# Substitutions in an antibody Fv against Hfq

An arginine projects from a strand of the RNA-binding protein Hfq from Hydrogenobaculum, amid valines, a tyrosine and acidic loops. This surface was the target for an antibody Fv.

Target sequence: MTENLQDKILEDAKEKGIEVVIYLTRGNRIVGKVLDQDKYTVLLKSESGTNLIYKHAISTVVIEEASEN

Starting Fv: VH: EVQLVESGGGLVQPGGSLRLSCAASGFTYKFGLTHWVRQAPGKGLEWVGAINMSAGVTNYADSVKGRFTISADTSKNTAYLQMNSLRAEDTAVYYCAREGSKYYLGVLQYWGQGTLVTVSS VL: DIQMTQSPSSLSASVGDRVTITCRASQVIDNKLAWYQQKPGKAPKLLIYAASTLQSGVPSRFSGSGSGTDFTLTISSLQPEDFATYYCQQTDIEPLTFGQGTKVEIK

Folding the sequences together gives this model.
């Protein structure tokens, strides 16, 4: 089985309780904490509320491990 | 207190190259985007591109894609705009601008004074 | 890309007048809109973000309204220092895009 790096990065961010920046293929960004994920989606808590994001719409995930705000 | 200072503008011939700098001070965060916005004489504002300085993620307007490159030196808190294959329509005042927090994405809270680039024979 | 259509392109008004500038986005951007003031020879200055939130240090005569696609900047009582060009900008999707600008001239 091939390890899914996207799933691993998102699960690690969830476990550490750190914020991620998710760049969407539409061209916008969402900043928040990963609440959960499944095969096709990630659930993200942002300032504007809870977002269900389809993984095929993600272009880049940025994790800043030292950030605490 | 946040300050942005552009430098490196000047006169250059068509086809030439020029590198602009945007030195920032007063920021403790590195995750916000730094943007380049230009304004041709007597015209409106045009977004050129942006960089996430901590991650190096960049994006560009179609009008400059392939000719301009945004980079950063995080140790100097400085972003750069490398402009290649310059054309007369690239003549503008170039501003750098920065987002002020992760909660107001795309909002250009801080602006430098601008640096003039003139592309002329 | 999101096109921002701003109107009018210019206007003349007297000190004390109520001035209204409109901005329309080519698609829904919720409240992701900023307004900037630019005086000749100066960088733009942020006035309003999130459609209606006043930036710190901006006089209360400035207000913003709207959501979705239609937005308005209002100056309730125009002052001599408000002579400037005003830009709307959508903050939703890169490329970030600006309206064409509205030049406000004092009669």
């Amino acid at each position: 089985m091939t390890e899914n790096l996207q799933d691993k990065i998102l699960e690690d961010a969830k476990e550490k309780g750190i914020e991620v920046v998710i760049y969407l293929t539409r061209g916008n960004r969402i900043v928040g904490k990963v609440l959960d994920q499944d095969k096709y989606t990630v659930l993200l808590k942002s300032e504007s509320g809870t977002n269900l994001i389809y993984k095929h719409a993600i272009s880049t995930v940025v994790i800043e491990e030292a950030s605490e705000n | 207190e946040v300050q942005l200072v552009e430098s490196g503008g000047g006169l250059v011939q068509p086809g030439g190259s020029l590198r602009l700098s945007c030195a920032a001070s007063g920021f403790t965060y590195k995750f916000g985007l730094t943007h380049w916005v230009r304004q041709a004489p007597g015209k409106g504002l045009e977004w050129v591109g942006a960089i996430n300085m901590s991650a190096g993620v960049t994006n560009y307007a179609d009008s400059v894609k392939g000719r301009f490159t945004i980079s950063a030196d995080t140790s100097k808190n400085t972003a750069y705009l490398q402009m290649n294959s310059l054309r007369a329509e690239d003549t503008a005042v170039y501003y750098c601008a920065r987002e002020g927090s992760k909660y107001y994405l795309g909002v250009l809270q801080y602006w430098g004074q601008g640096t003039l680039v003139t592309v002329s024979s | 890309d999101i096109q921002m259509t701003q109107s009018p392109s210019s206007l003349s008004a007297s000190v004390g007048d109520r001035v209204t500038i409109t901005c329309r986005a080519s698609q829904v951007i919720d409240n992701k809109l900023a307004w900037y003031q630019q005086k000749p020879g100066k960088a733009p200055k942020l006035l309003i973000y999130a459609a209606s939130t006043l930036q710190s240090g901006v006089p209360s005569r400035f207000s913003g309204s709207g959501s979705g696609t239609d937005f308005t900047l209002t100056i309730s009582s125009l002052q001599p220092e408000d002579f400037a060009t005003y830009y709307c900008q959508q903050t939703d999707i890169e490329p970030l895009t600006f309206g064409q600008g509205t030049k406000v001239e004092i009669k």

All structures and outcomes here were computed, with each verdict resting on a predicted interface rather than an experiment. Numbering runs sequentially along each chain and follows no antibody scheme.

In the starting model, the arginine, target R29, formed a salt bridge with heavy-chain E99 and lay against heavy-chain L33 and L105. The light chain met target R26 and G27. Each design was made from the baseline, the best design so far, and compared with it.

1. Substituting L to E at heavy-chain position 105 was computed to be unfavorable. This CDR-H3 leucine had rested against target R29 and V31, and the variant could not be placed reliably. Nonpolar contact may have mattered more here than a charge complementary to the arginine.

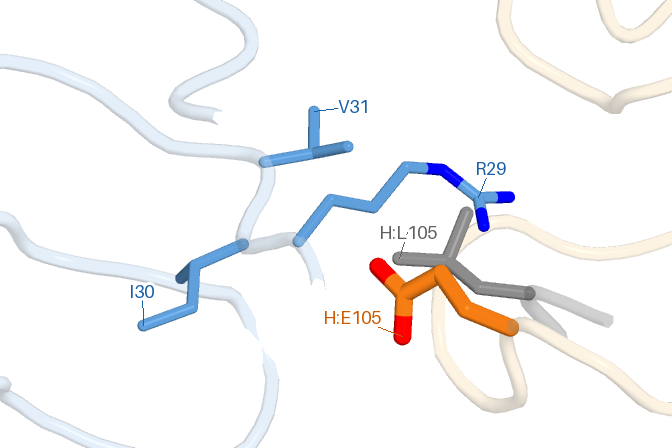
L to E at heavy-chain position 105, with the old side chain in gray, the new one in orange and target R29, I30 and V31 in blue. In every panel, a dashed line is a polar contact in that particular model; only those that persist from model to model count as bonds in the text.

2. Changing I to V at light-chain position 93 left the prediction about level. In CDR-L3, valine kept the contacts with target R26 and G27 and added N28, so isoleucine's extra carbon seemed dispensable. The baseline kept isoleucine.

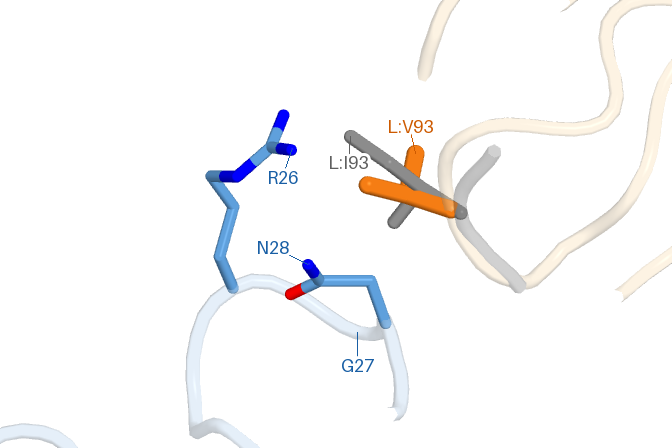
I to V at light-chain position 93, beside target R26, G27 and N28.

3. The design with E to D at heavy-chain position 99 came out behind in the prediction. The CDR-H3 glutamate had paired with target R29, whereas aspartate gave no dependable pose. Aspartate keeps the charge but is one carbon shorter, which suggests that the salt bridge needed the reach.

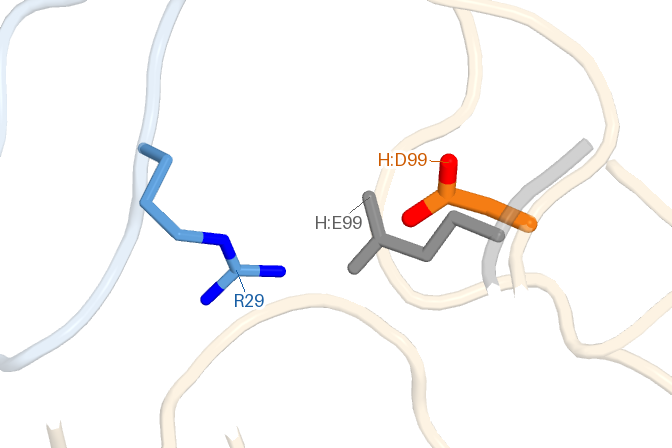
E to D at heavy-chain position 99, with target R29.

4. At heavy-chain position 105, L to Y was computed to be unfavorable. Leucine's contacts with target R29 and V31 gave way to an uncertain pose. Tyrosine's length or polar hydroxyl may have fitted poorly, and leucine stayed.

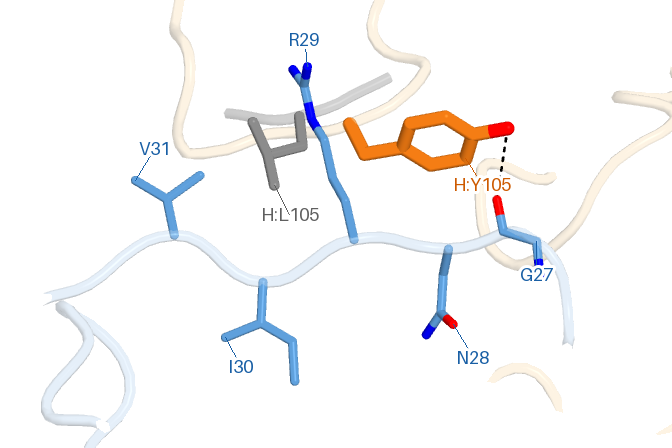
L to Y at heavy-chain position 105, along target G27 through V31.

5. With E to M at light-chain position 94, the design came out ahead in the prediction and became the baseline. This CDR-L3 position kept its backbone hydrogen bond to target G27, and methionine added contact with R29. Its flexible, nonpolar side chain plausibly suited the arginine's hydrocarbon stem, outweighing a lost hydrogen bond between heavy-chain N52 and target Y23.

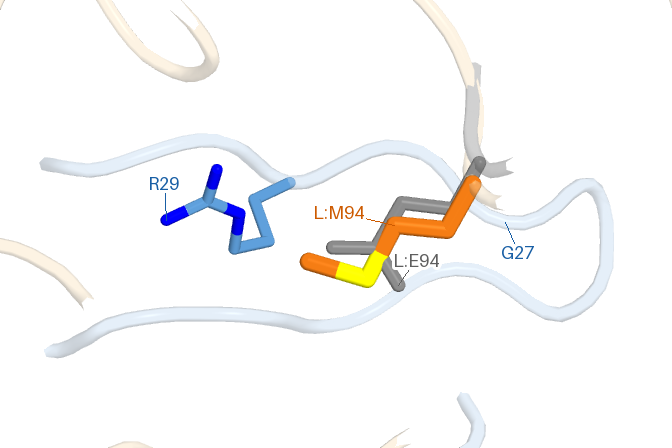
E to M at light-chain position 94, near target G27 and R29.

6. Substituting I to D at light-chain position 93 was computed to be strongly unfavorable. Isoleucine had leaned on target R26 and G27, and the variant had no trustworthy placement. An acid might be expected to attract that arginine, but adding one beside light-chain D92 may have crowded negative charge into the loop.

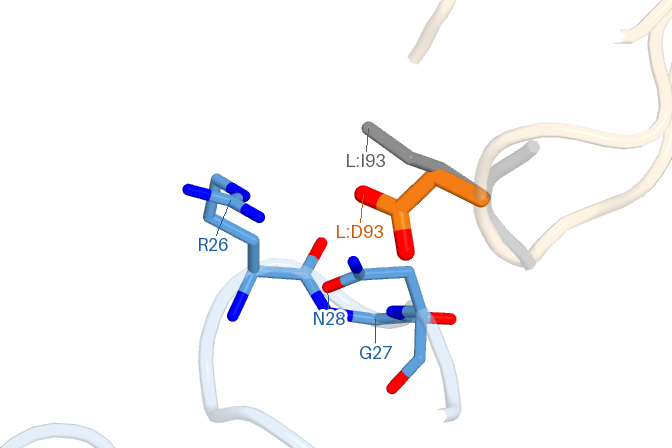
I to D at light-chain position 93, laid onto the earlier design's pose beside target R26, G27 and N28.

7. Two heavy-chain substitutions, Y to I at position 104 and G to T at position 106, together came out behind in the prediction. The tyrosine had lacked a steady partner, and isoleucine only grazed target E47. Threonine, like glycine, just brushed target R29. These faint CDR-H3 contacts did not explain the decline.

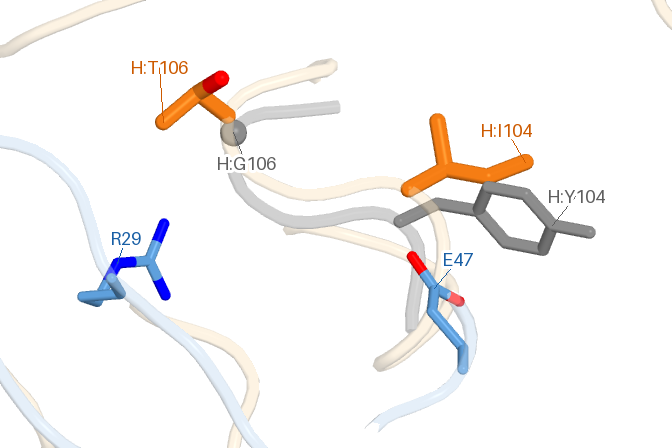
Y to I at heavy-chain position 104 and G to T at position 106, with target R29 and E47.

8. Combining Y to R at heavy-chain position 29 with M to Q at light-chain position 94 was computed to be unfavorable. The CDR-H1 tyrosine had made no lasting contact, while the methionine had engaged target G27 and R29. Polar glutamine may have filled that role poorly, but with two changes and an unreliable pose, the cause remained open.

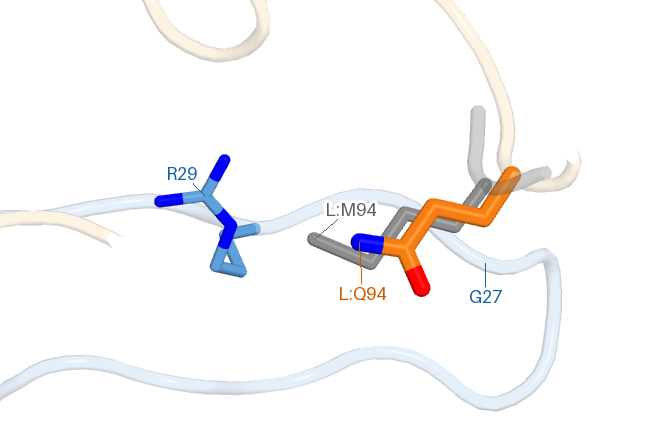
M to Q at light-chain position 94, near target G27 and R29.

9. In the heavy chain, G to E at position 32 and L to F at position 105 came out ahead in the prediction, and both were carried forward. The pose shifted. Phenylalanine lay against target N28 and R29 instead of R29 and V31, while the CDR-H1 glutamate skimmed R29, where glycine had lacked steady contact. Heavy-chain S101 and K102 gained backbone hydrogen bonds to target R29, and heavy-chain F31 reached target V62. In exchange, heavy-chain L33, A55 and V57 lost their packing against target R29, V62 and Y23, respectively. Closer engagement of the arginine's strand may explain the gain, though neither substitution could be credited alone.

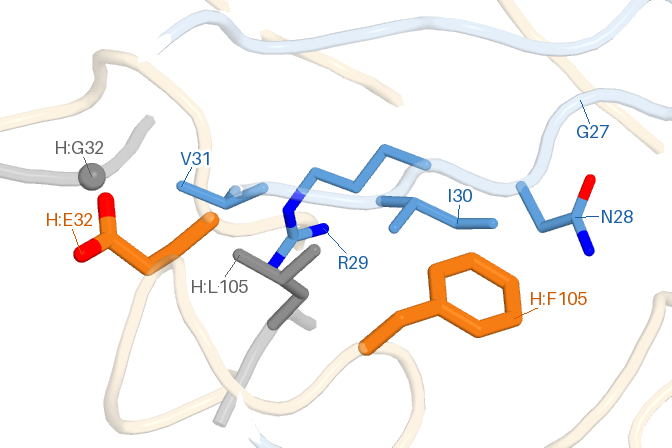
G to E at heavy-chain position 32 and L to F at position 105, along target G27 through V31.

10. Changing F to W at heavy-chain position 105 put the design far behind in the prediction. Phenylalanine had fitted against target N28 and R29, but tryptophan yielded no convincing pose. Together with the tyrosine result, this suggested little room for anything larger than phenylalanine.

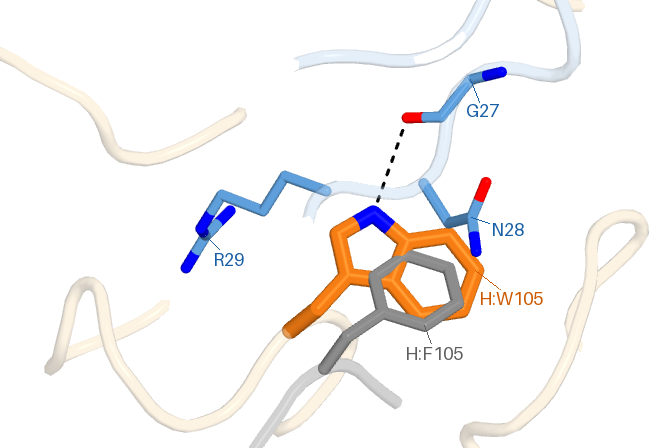
F to W at heavy-chain position 105, with target G27, N28 and R29.

11. At light-chain position 93, I to T was computed to be roughly neutral. Threonine replaced packing against target R26 with a hydrogen bond, and heavy-chain F105 gained contact with target G27. The trade appeared even, and the baseline was unchanged.

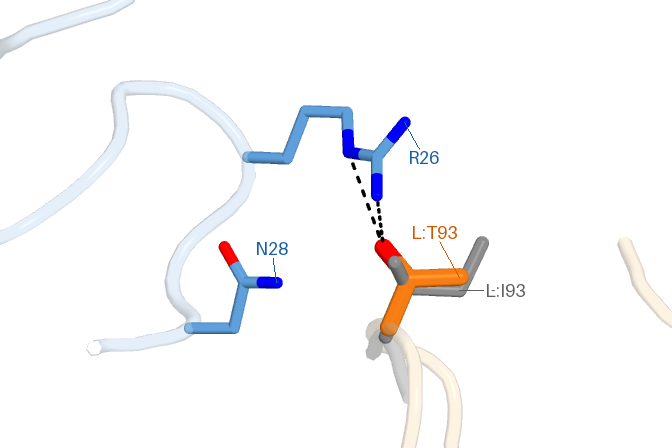
I to T at light-chain position 93, beside target R26 and N28.

12. The heavy-chain pair of L to A at position 33 and Y to E at position 104 was computed to be unfavorable. Position 33 made only marginal contact with target R29 either way. The tyrosine, however, had come to rest against target E47, so glutamate put two negative charges close together. Repulsion was a plausible cause, though not isolated. New contacts from heavy-chain N52 and F105 to target Y23 and G27, respectively, did not compensate.

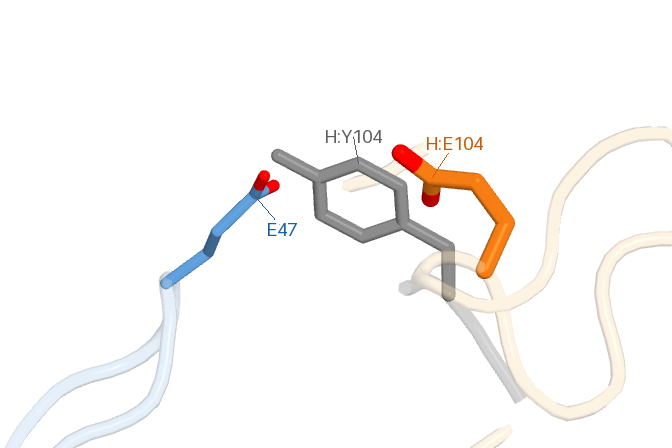
Y to E at heavy-chain position 104, with target E47.

13. With N to Y at position 59 and K to Y at position 102, both in the heavy chain, the design came out far behind in the prediction. The CDR-H2 asparagine had no steady partner. The CDR-H3 lysine had formed salt bridges with target E19 and E64, a backbone hydrogen bond with R29 and a contact with V31. Losing its charge probably contributed, but the variant's placement was too uncertain to tell.

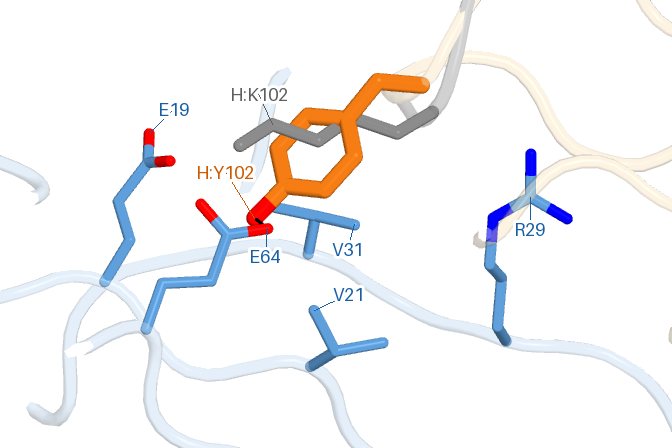
K to Y at heavy-chain position 102, among target E19, V21, R29, V31 and E64.

14. Pairing F to L at heavy-chain position 31 with N to L at heavy-chain position 52 was computed to be strongly favorable, and both entered the baseline. In CDR-H1, L31 kept the contacts with target V21, V62 and E64 and added a backbone hydrogen bond to Y23. In CDR-H2, L52 settled against target Y23 and T60, where asparagine had only grazed Y23. Heavy-chain L33 also gained target Y23, heavy-chain K102 gained target V21, and light-chain I93 regained target G27, while heavy-chain Y103 and Y104 left target E47. Better nonpolar coverage around the target's tyrosine may explain the joint gain.

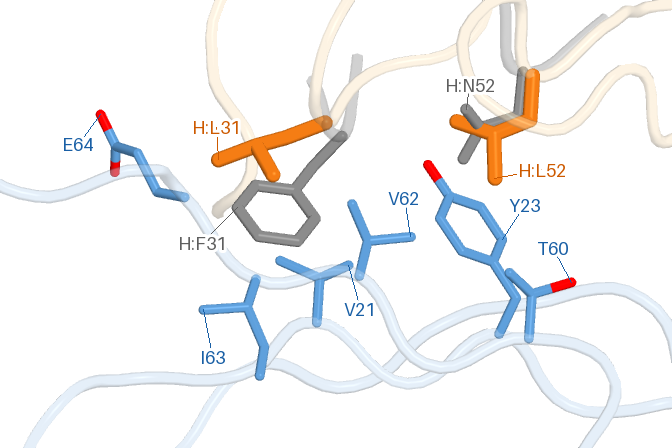
F to L at heavy-chain position 31 and N to L at position 52, with the old binder laid onto the new pose near target V21, Y23, T60, V62 and E64.

15. Together, L to V at heavy-chain position 31 and I to H at light-chain position 93 came out about even in the prediction, so neither was kept. Valine preserved leucine's contacts, and histidine added target N28 to R26 and G27. Light-chain D92 gained a salt bridge with target R26, perhaps offsetting the contacts that heavy-chain L52 and K102 lost with target T60 and V21, respectively.

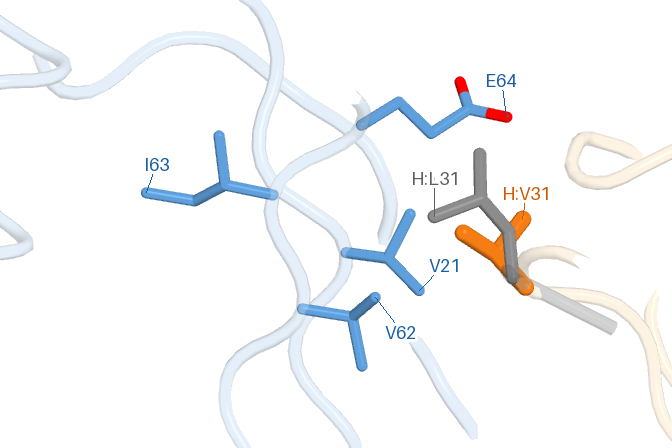
L to V at heavy-chain position 31, near target V21, V62, I63 and E64.

16. On its own, K to Y at heavy-chain position 102 was computed to be unfavorable. Tyrosine retained the contacts with target V21, V31 and R29, but the salt bridges to E19 and E64 became hydrogen bonds. Heavy-chain L52 also lost target T60, and heavy-chain S101 lost its bond to target R29. A neutral hydroxyl apparently could not replace a positive charge between two acids.

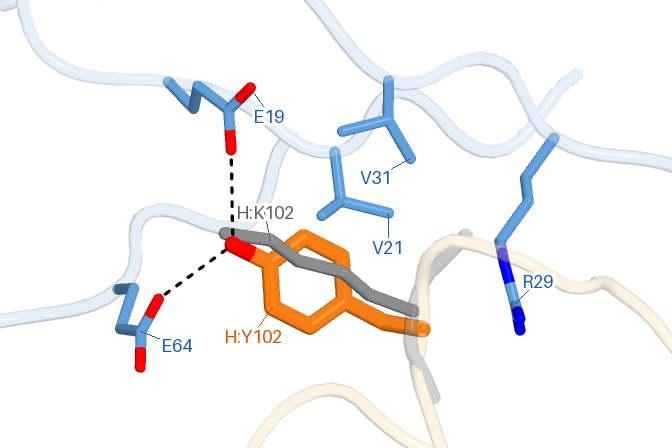
K to Y at heavy-chain position 102, with target E19, V21, R29, V31 and E64.

Design 14 was the best overall, far ahead of the start in the prediction, with an interface modelled at moderate confidence. It carried light-chain M94 and heavy-chain L31, E32, L52 and F105.

Final Fv: VH: EVQLVESGGGLVQPGGSLRLSCAASGFTYKLELTHWVRQAPGKGLEWVGAILMSAGVTNYADSVKGRFTISADTSKNTAYLQMNSLRAEDTAVYYCAREGSKYYFGVLQYWGQGTLVTVSS VL: DIQMTQSPSSLSASVGDRVTITCRASQVIDNKLAWYQQKPGKAPKLLIYAASTLQSGVPSRFSGSGSGTDFTLTISSLQPEDFATYYCQQTDIMPLTFGQGTKVEIK

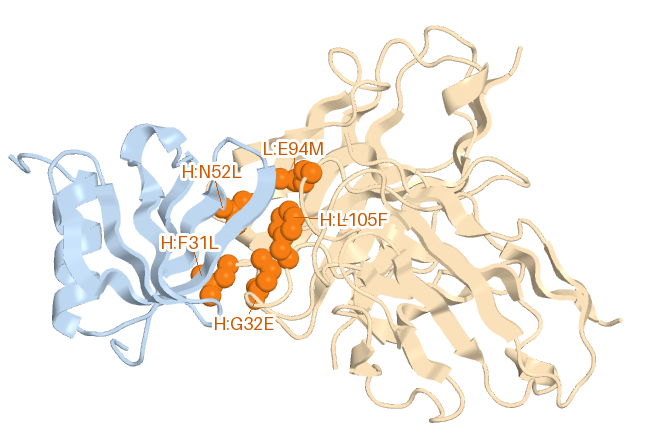
The final complex, with the target in pale blue, the binder in pale orange and side chains that differ from the start as orange spheres.

The predictions favored a binder that surrounds target R29, using a full-length glutamate at heavy-chain position 99, backbone hydrogen bonds from CDR-H3 and a nonpolar leucine or phenylalanine at heavy-chain position 105. They also favored methionine at light-chain position 94, with its backbone bonded to target G27, and lysine at heavy-chain position 102, between target E19 and E64. Aliphatic side chains at heavy-chain positions 31 and 52 together suited the patch formed by target V21, Y23, T60 and V62. Light-chain position 93 tolerated several uncharged residues.

The predictions argued against aspartate at light-chain position 93 or heavy-chain position 99, and against glutamate, tyrosine or tryptophan at heavy-chain position 105. They also disfavored trading the charge of heavy-chain K102 for tyrosine and, less certainly, placing an acid beside target E47.